A protein surface that mixes acidic and basic side chains poses a problem of placement: a binder must replace the water around each charge it covers while keeping like charges apart. The target here, a glutaredoxin domain-containing protein from Pseudomonadota, offers such a surface to a nanobody. All structures and outcomes below are model predictions, and none has been checked by experiment.

The target sequence is: MPIKRQKNQTLKRQLQLIKYTIYSKKNCSYCDRAAALLDNMDMSFEIKKIDEDINLYKEMQEKAPLMKTLPVILKNNELIGGFHDLVTSLDS

The starting nanobody is: QVQLVESGGGLVRTGGSLRLSCAASGSILSIDVAKWYRQAPGLQREWIATIRIDEEPKYASSVEGRFTGSRENEETVYLYLNNLEPEDTAVYYCEVRLTGPRLSYWGQGTQVTVSS

Folding the sequences together gives this model.
């Protein structure tokens, strides 16, 4: 008899009030580190590839007009910054 | 005792494909989360994919579009490696979290070598 997946873990992730967005591109080492960190903490996040969709690039520029590097990371649609800013925000 | 076994590695030429397998045995609990990592000699272990039940898989930027993770059944996940490049040469590891007590298990790794 197969063991059912524990429903509470999946539901908790989907009901989390905090959601991150990582703007990324192909071969972005720090983007991958940011994703791995959030994934290891069971945080909800999505990855938006700006080199694959010009609309995502424009979305990123609107949210983070002064940033010149990736990743660009949002927490609940509010700019946090890059990878090191994410690390600092999670240590608090 | 739960055993986690990775398999499917090997030697392939550039542009080749492999299917890695990660199978949990010795438990009636099912895989909740499977994560794939790889480590090339002298480099840090890097995350490359996460497969969670009822969610779309997530991939590292270096492999997205070339690698595909899937859950075969409650005890087995696959990682399909397509269009392989020499830079993909590494030992590939699978970490699984089973349902219930949230225990995590690691395999011993499977070597993937991509030649020119």
């Amino acid at each position: 008899m197969p063991i059912k997946r524990q429903k509470n873990q999946t539901l908790k992730r989907q009901l989390q009030l905090i959601k991150y967005t990582i703007y990324s591109k192909k071969n972005c080492s720090y983007c991958d580190r940011a994703a791995a960190l959030l994934d290891n903490m069971d945080m909800s996040f999505e990855i938006k590839k700006i080199d694959e969709d010009i609309n995502l690039y424009k979305e990123m520029q609107e949210k983070a007009p002064l940033m010149k590097t990736l990743p660009v990371i949002l927490k609940n649609n509010e700019l946090i910054g890059g990878f090191h800013d994410l690390v600092t925000s999670l240590d608090s | 005792q739960v055993q986690l076994v990775e398999s499917g590695g090997g030697l392939v030429r550039t542009g080749g494909s492999l299917r890695l397998s990660c199978a949990a045995s010795g438990s009636i609990l099912s895989i909740d989360v499977a994560k794939w990592y790889r480590q090339a000699p002298g480099l840090q272990r890097e995350w490359i994919a996460t497969i969670r039940i009822d969610e779309e898989p997530k991939y590292a930027s270096s492999v997205e579009g070339r690698f595909t993770g899937s859950r075969e059944n409650e005890e087995t996940v696959y990682l399909y490696l397509n269009n392989l490049e020499p830079e993909d040469t590494a030992v590939y590891y699978c970490e699984v979290r089973l349902t219930g007590p949230r225990l995590s298990y690691w395999g011993q790794g499977t070597q993937v070598t991509v030649s020119s």

Numbering runs sequentially along each chain, without an antibody scheme. Initially, the binder's Lys35, Thr50, Arg52, Arg97 and Arg102 meet the target around Asp39, Asn40 and Asp42, while binder Trp47 rests on target Ala35 and Ala36. Every design modifies the best so far, called the working design, and is compared with it.

With Ser30→Gly and Asp32→Glu in CDR1 and Thr99→Ile in CDR3, the binder's predicted association with the target deteriorates. Of the original residues, only binder Asp32 reaches the target, grazing Gln9. The variant cannot be placed reliably, and so little original contact offers no explanation. The working design stays.

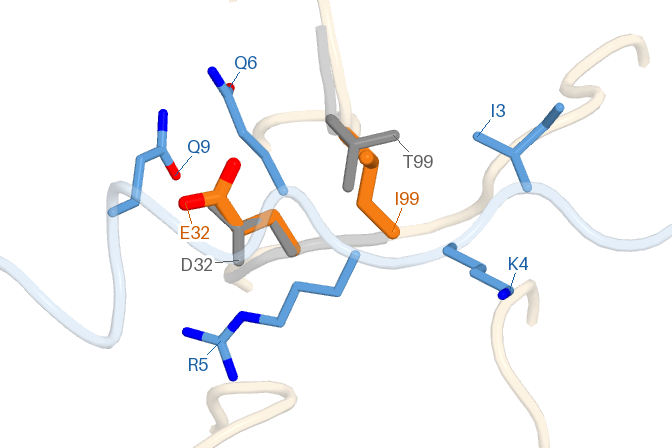
Thr99→Ile and Asp32→Glu on the earlier pose near target Arg5, Gln6 and Gln9, with old side chains gray, new ones orange and target residues blue. Each close-up shows one of several predicted models, with close polar atoms joined by dashes; the discussion ignores those that don't recur across predictions.

The Thr99→Tyr variant has a predicted affinity similar to the working design's. Threonine makes no lasting contact, whereas the longer tyrosine lies against target Arg5 and Gln6 and hydrogen bonds to the Arg5 backbone. New contacts need not bring a gain, and threonine stays.

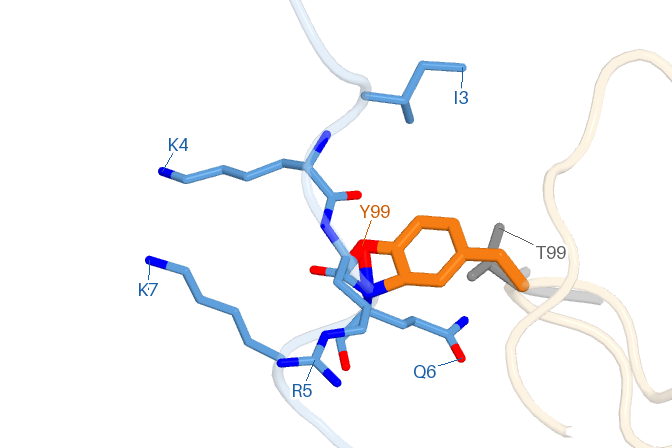
Thr99→Tyr beside target residues Ile3 to Lys7.

Lys35→Arg, in CDR1, is predicted to make the nanobody bind far better. Lysine forms a salt bridge with target Asp39 and a hydrogen bond to Asn40. Arginine pairs with both Asp39 and Asp42 and hydrogen bonds to the Asp39 backbone. Its broad guanidinium group can donate hydrogen bonds in several directions, which probably suits two neighboring carboxylates. This becomes the working design.

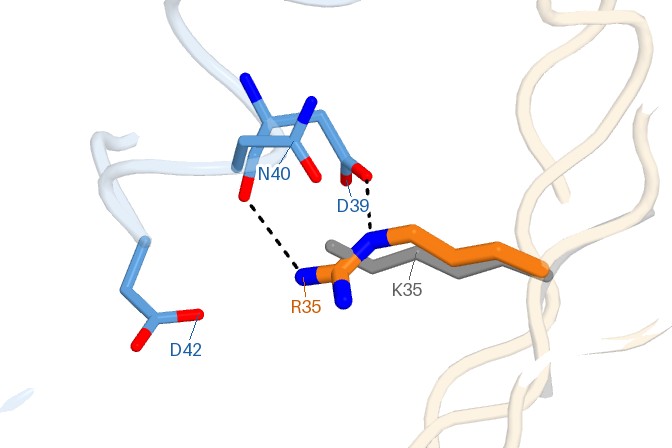
Lys35→Arg with target Asp39, Asn40 and Asp42.

For binder Asp32→Glu alone, the computed affinity seems unchanged. Aspartate now has no persistent partner, and the extra methylene only lets glutamate brush target Thr10. Aspartate is retained.

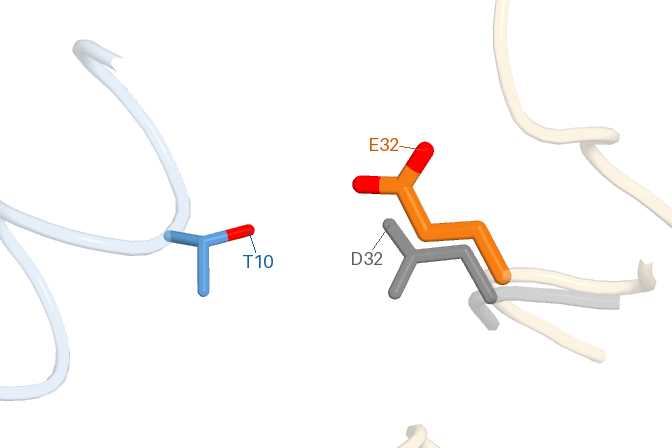
Binder Asp32→Glu near target Thr10.

With Arg35→Lys, Arg52→Gln in CDR2 and Thr99→Gln, modelled association deteriorates sharply. Both arginines had bridged target Asp39 and Asp42, while Thr99 had no stable contact. No dependable pose emerges. Shortening one cation and neutralizing the other plausibly leaves the aspartates poorly matched, although the effects cannot be separated. The design is dropped.

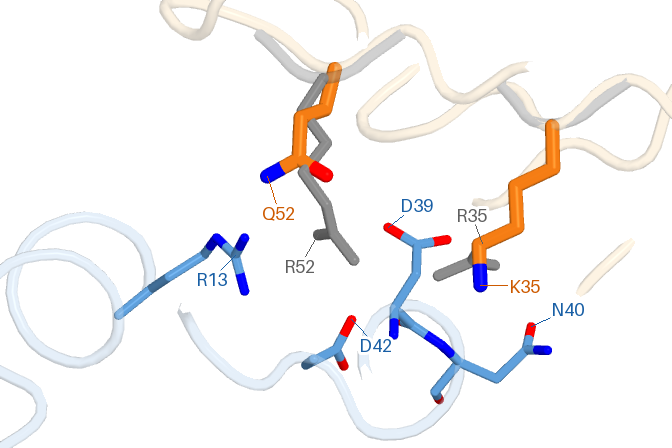
Arg52→Gln and Arg35→Lys on the earlier pose, with target Arg13, Asp39, Asn40 and Asp42.

The variant combining Arg52→Tyr, Glu55→Asp and Arg102→Tyr has a far lower predicted affinity. It removes two binder arginines that pair with target Asp42 and shortens the CDR2 glutamate that pairs with target Arg13. Its position on the target is uncertain. Lost charge pairing is a reasonable suspect, but no single substitution can be blamed, and none is kept.

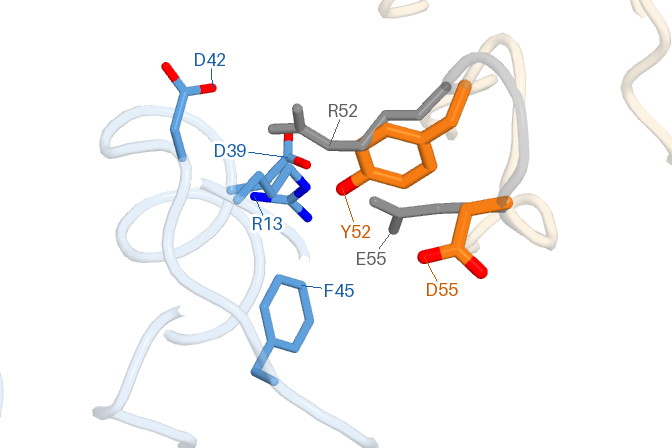
Arg52→Tyr and Glu55→Asp on the earlier pose, with target Arg13, Asp39, Asp42 and Phe45.

Together, Thr50→Asn, Arg52→Asn and Lys58→Arg in CDR2 are expected to make the nanobody bind much worse. Thr50 had hydrogen bonded to target Asp39, Arg52 had bridged both aspartates, and Lys58 had leaned on target Phe45. The model finds no convincing arrangement. Asparagine can donate hydrogen bonds but lacks arginine's reach and charge, which may be part of the cause. The working design stands.

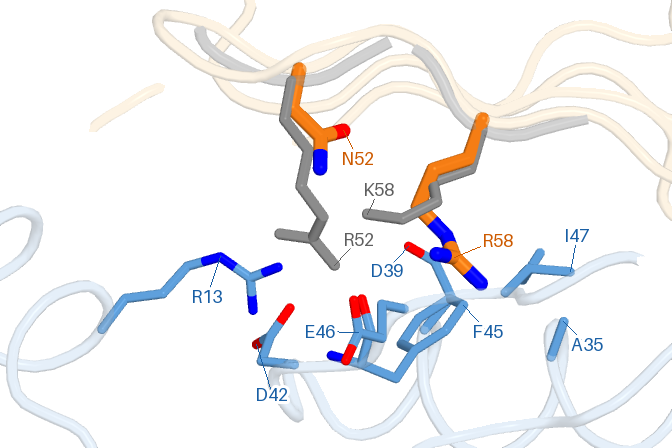
Arg52→Asn and Lys58→Arg on the earlier pose, near target Asp39, Asp42 and Phe45.

With Ile53→Leu in CDR2 and Pro101→Gly and Leu103→Glu in CDR3, the computed affinity appears higher. None of the old residues holds a contact, and among the new ones only Leu53 skims the target, at Thr10 and Gln14. Binder Arg102 even loses its salt bridge to target Asp42. The contacts do not explain the gain, and all three substitutions pass into the working design without individual credit.

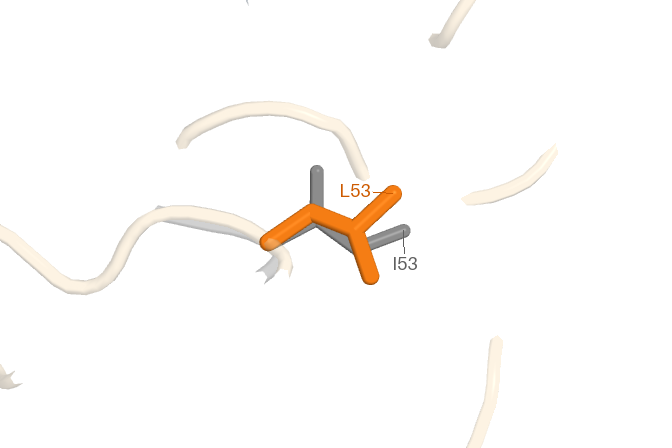
Ile53→Leu, with no target residue close enough to be drawn.

With Arg52→Ser alone, predicted association falls steeply and the pose becomes unreliable. Arginine had formed salt bridges with target Asp39 and Asp42 and a hydrogen bond to the Asp39 backbone, at the price of lying against the like-charged target Arg13. Short, neutral serine would relieve that repulsion but apparently gives up much more. This design isolates the importance of Arg52, which stays.

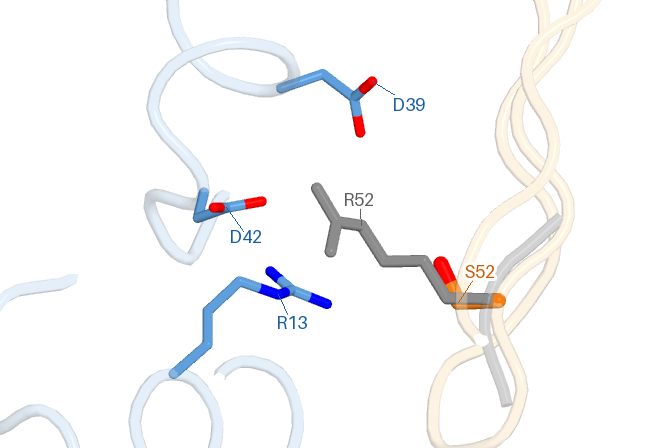
Arg52→Ser on the earlier pose, with target Arg13, Asp39 and Asp42.

The Ile28→Thr variant, altered in CDR1, has a higher predicted affinity than the working design. Neither side chain keeps contact with the target. Threonine preserves the branching while adding polarity and might affect the loop indirectly, but the interface shows no reason for the gain. Thr28 is carried forward.

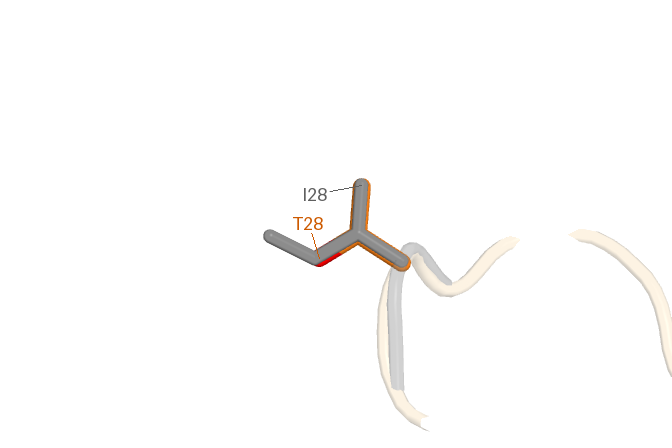
Ile28→Thr, with no target residue near enough to show.

Ser30→Thr, Asp32→Glu and Gly100→Arg leave the nanobody binding about as well as before in the model. The original residues have no regular partners, and neither does Thr30. Glu32 and CDR3 Arg100 just reach target Thr10 and Gln6, respectively, while binder Trp47 loses its packing against the target's Asp32. None of the substitutions is adopted.

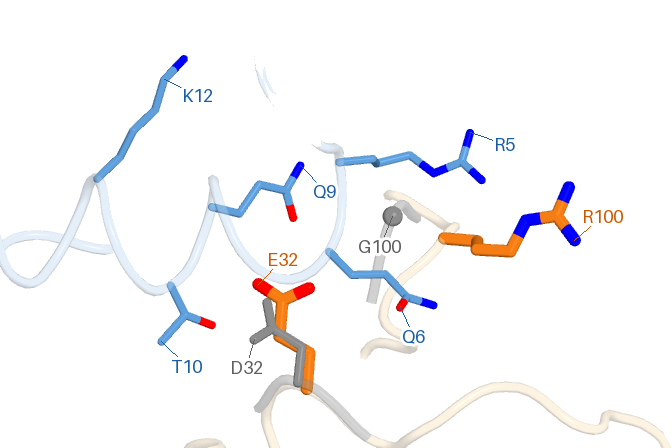
Binder Asp32→Glu and Gly100→Arg near target Gln6, Gln9 and Thr10.

For Ser30→Thr by itself, the expected affinity seems the same. Neither residue engages the target, although the pose shifts and binder Trp47 again parts from target Asp32. That particular contact therefore looks dispensable. Serine remains.

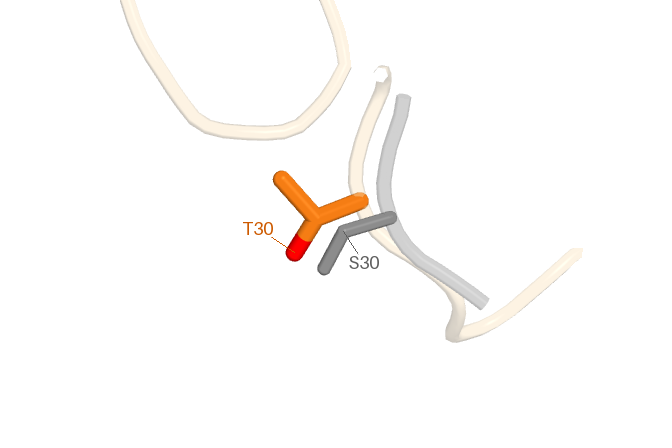
Ser30→Thr, with no target residue within drawing range.

With Arg52→Pro, the computed association deteriorates greatly, and no trustworthy complex is obtained. Proline can supply neither arginine's salt bridges to target Asp39 and Asp42 nor its hydrogen bond to the Asp39 backbone. It may also strain CDR2, but the serine result suggests that losing the arginine side chain is enough. Arg52 is kept.

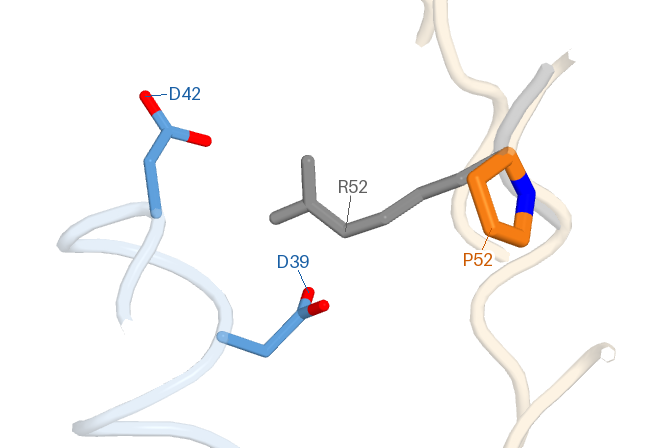
Arg52→Pro on the earlier pose, with target Asp39 and Asp42.

The Gly100→Arg variant is similar to the working design in predicted affinity. Where glycine had no contact, arginine settles against target Gln6, and binder Asp32 gains a hydrogen bond to target Thr10. This arginine finds no acidic partner, which may be why it adds nothing evident. Glycine stays.

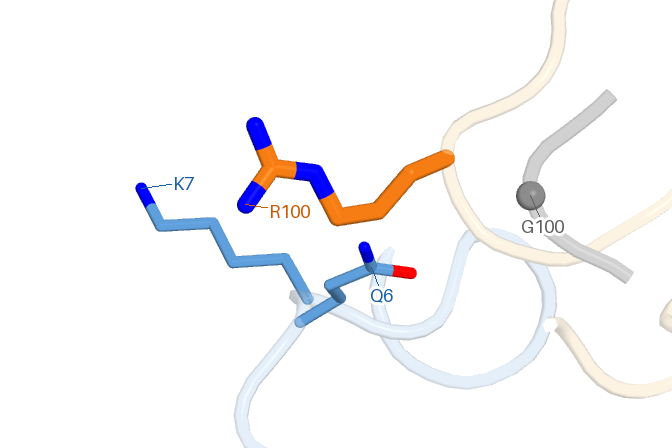
Gly100→Arg near target Gln6 and Lys7.

Arg52→Tyr on its own is predicted to make the nanobody bind far worse. Arginine's links to target Asp39 and Asp42 give way to an unresolved pose. Tyrosine is large and can donate a hydrogen bond, yet fares as poorly as the smaller replacements, so positive charge with suitable geometry probably matters more than bulk. It is not retained.

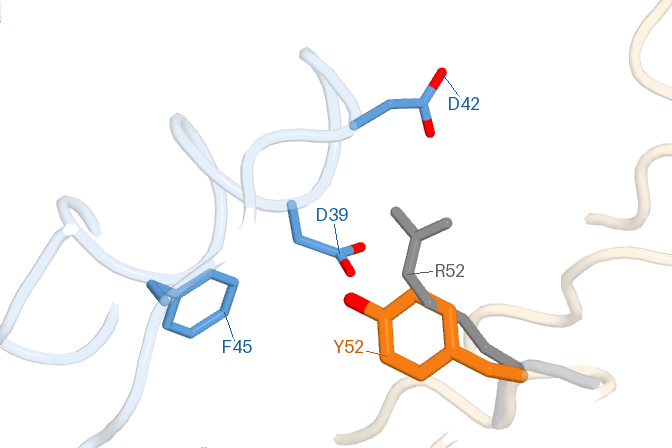
Arg52→Tyr on the earlier pose, with target Asp39, Asp42 and Phe45.

With Arg35→Lys, Leu53→Ile and Gly101→Phe, the modelled affinity appears much lower. Lysine keeps the salt bridge to target Asp39 and the hydrogen bond to Asn40, but loses Asp42, the backbone hydrogen bond and the packing on Asp39. Positions 53 and 101 have no sustained contact before or after. The pose also moves, separating binder Trp47 from target Asp32. The earlier single substitution makes position 35 the likeliest cause, though the others may contribute. The working design is unchanged.

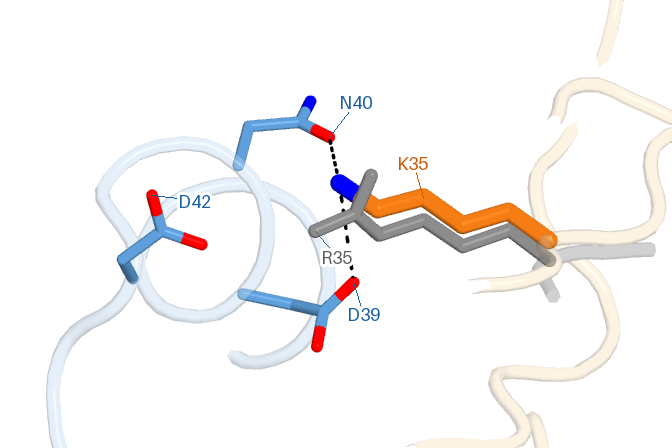
Arg35→Lys with target Asp39, Asn40 and Asp42.

With Leu29→Gln in CDR1, predicted association seems to hold. The pose shifts, but neither the hydrophobic nor the polar side chain has a lasting hold on the target. Leucine is kept.

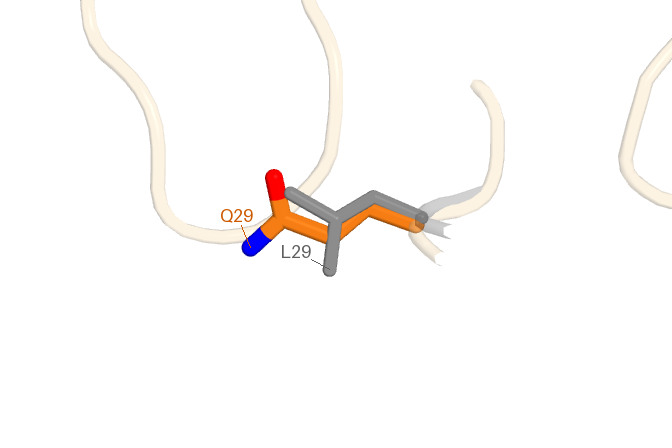
Leu29→Gln, with the old binder laid onto the new pose and no target residue close enough to be drawn.

The best design overall carries Ile28→Thr, Lys35→Arg, Ile53→Leu, Pro101→Gly and Leu103→Glu. It is predicted to bind far better than the starting nanobody, with a confidently modelled interface.

Its sequence is: QVQLVESGGGLVRTGGSLRLSCAASGSTLSIDVARWYRQAPGLQREWIATIRLDEEPKYASSVEGRFTGSRENEETVYLYLNNLEPEDTAVYYCEVRLTGGRESYWGQGTQVTVSS

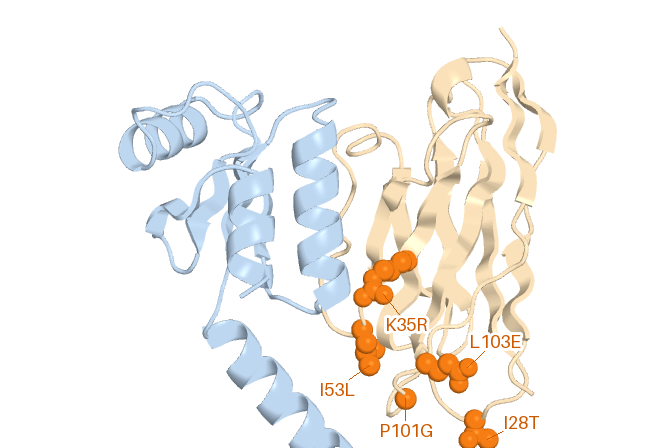
The final complex, with the target pale blue, the binder pale orange and side chains that differ from the start as orange spheres.

Above all, the predictions favor arginines at binder positions 35 and 52, each spanning target Asp39 and Asp42. Around them, binder Arg97 pairs with Asp42, Thr50 hydrogen bonds to Asp39, and Tyr37 to Asn40. Binder Trp47 provides an aromatic face for target Ala35 and Ala36, and Lys58 lies along target Phe45. Farther along, the small binder residues Ala60 and Ser61 fit against target Asp32, with Ser61 also hydrogen bonding to the backbone of Asn27 and Cys28, while binder Glu64 pairs with target Lys49. These supporting positions were never varied individually, so their preferences are less certain.

The predictions argue against lysine at position 35 and neutral replacements at 52, and show little reward for reaching toward target Arg5, Gln6 or Thr10. They also favor Thr28 and the combination of Leu53, Gly101 and Glu103, for reasons the contacts leave open.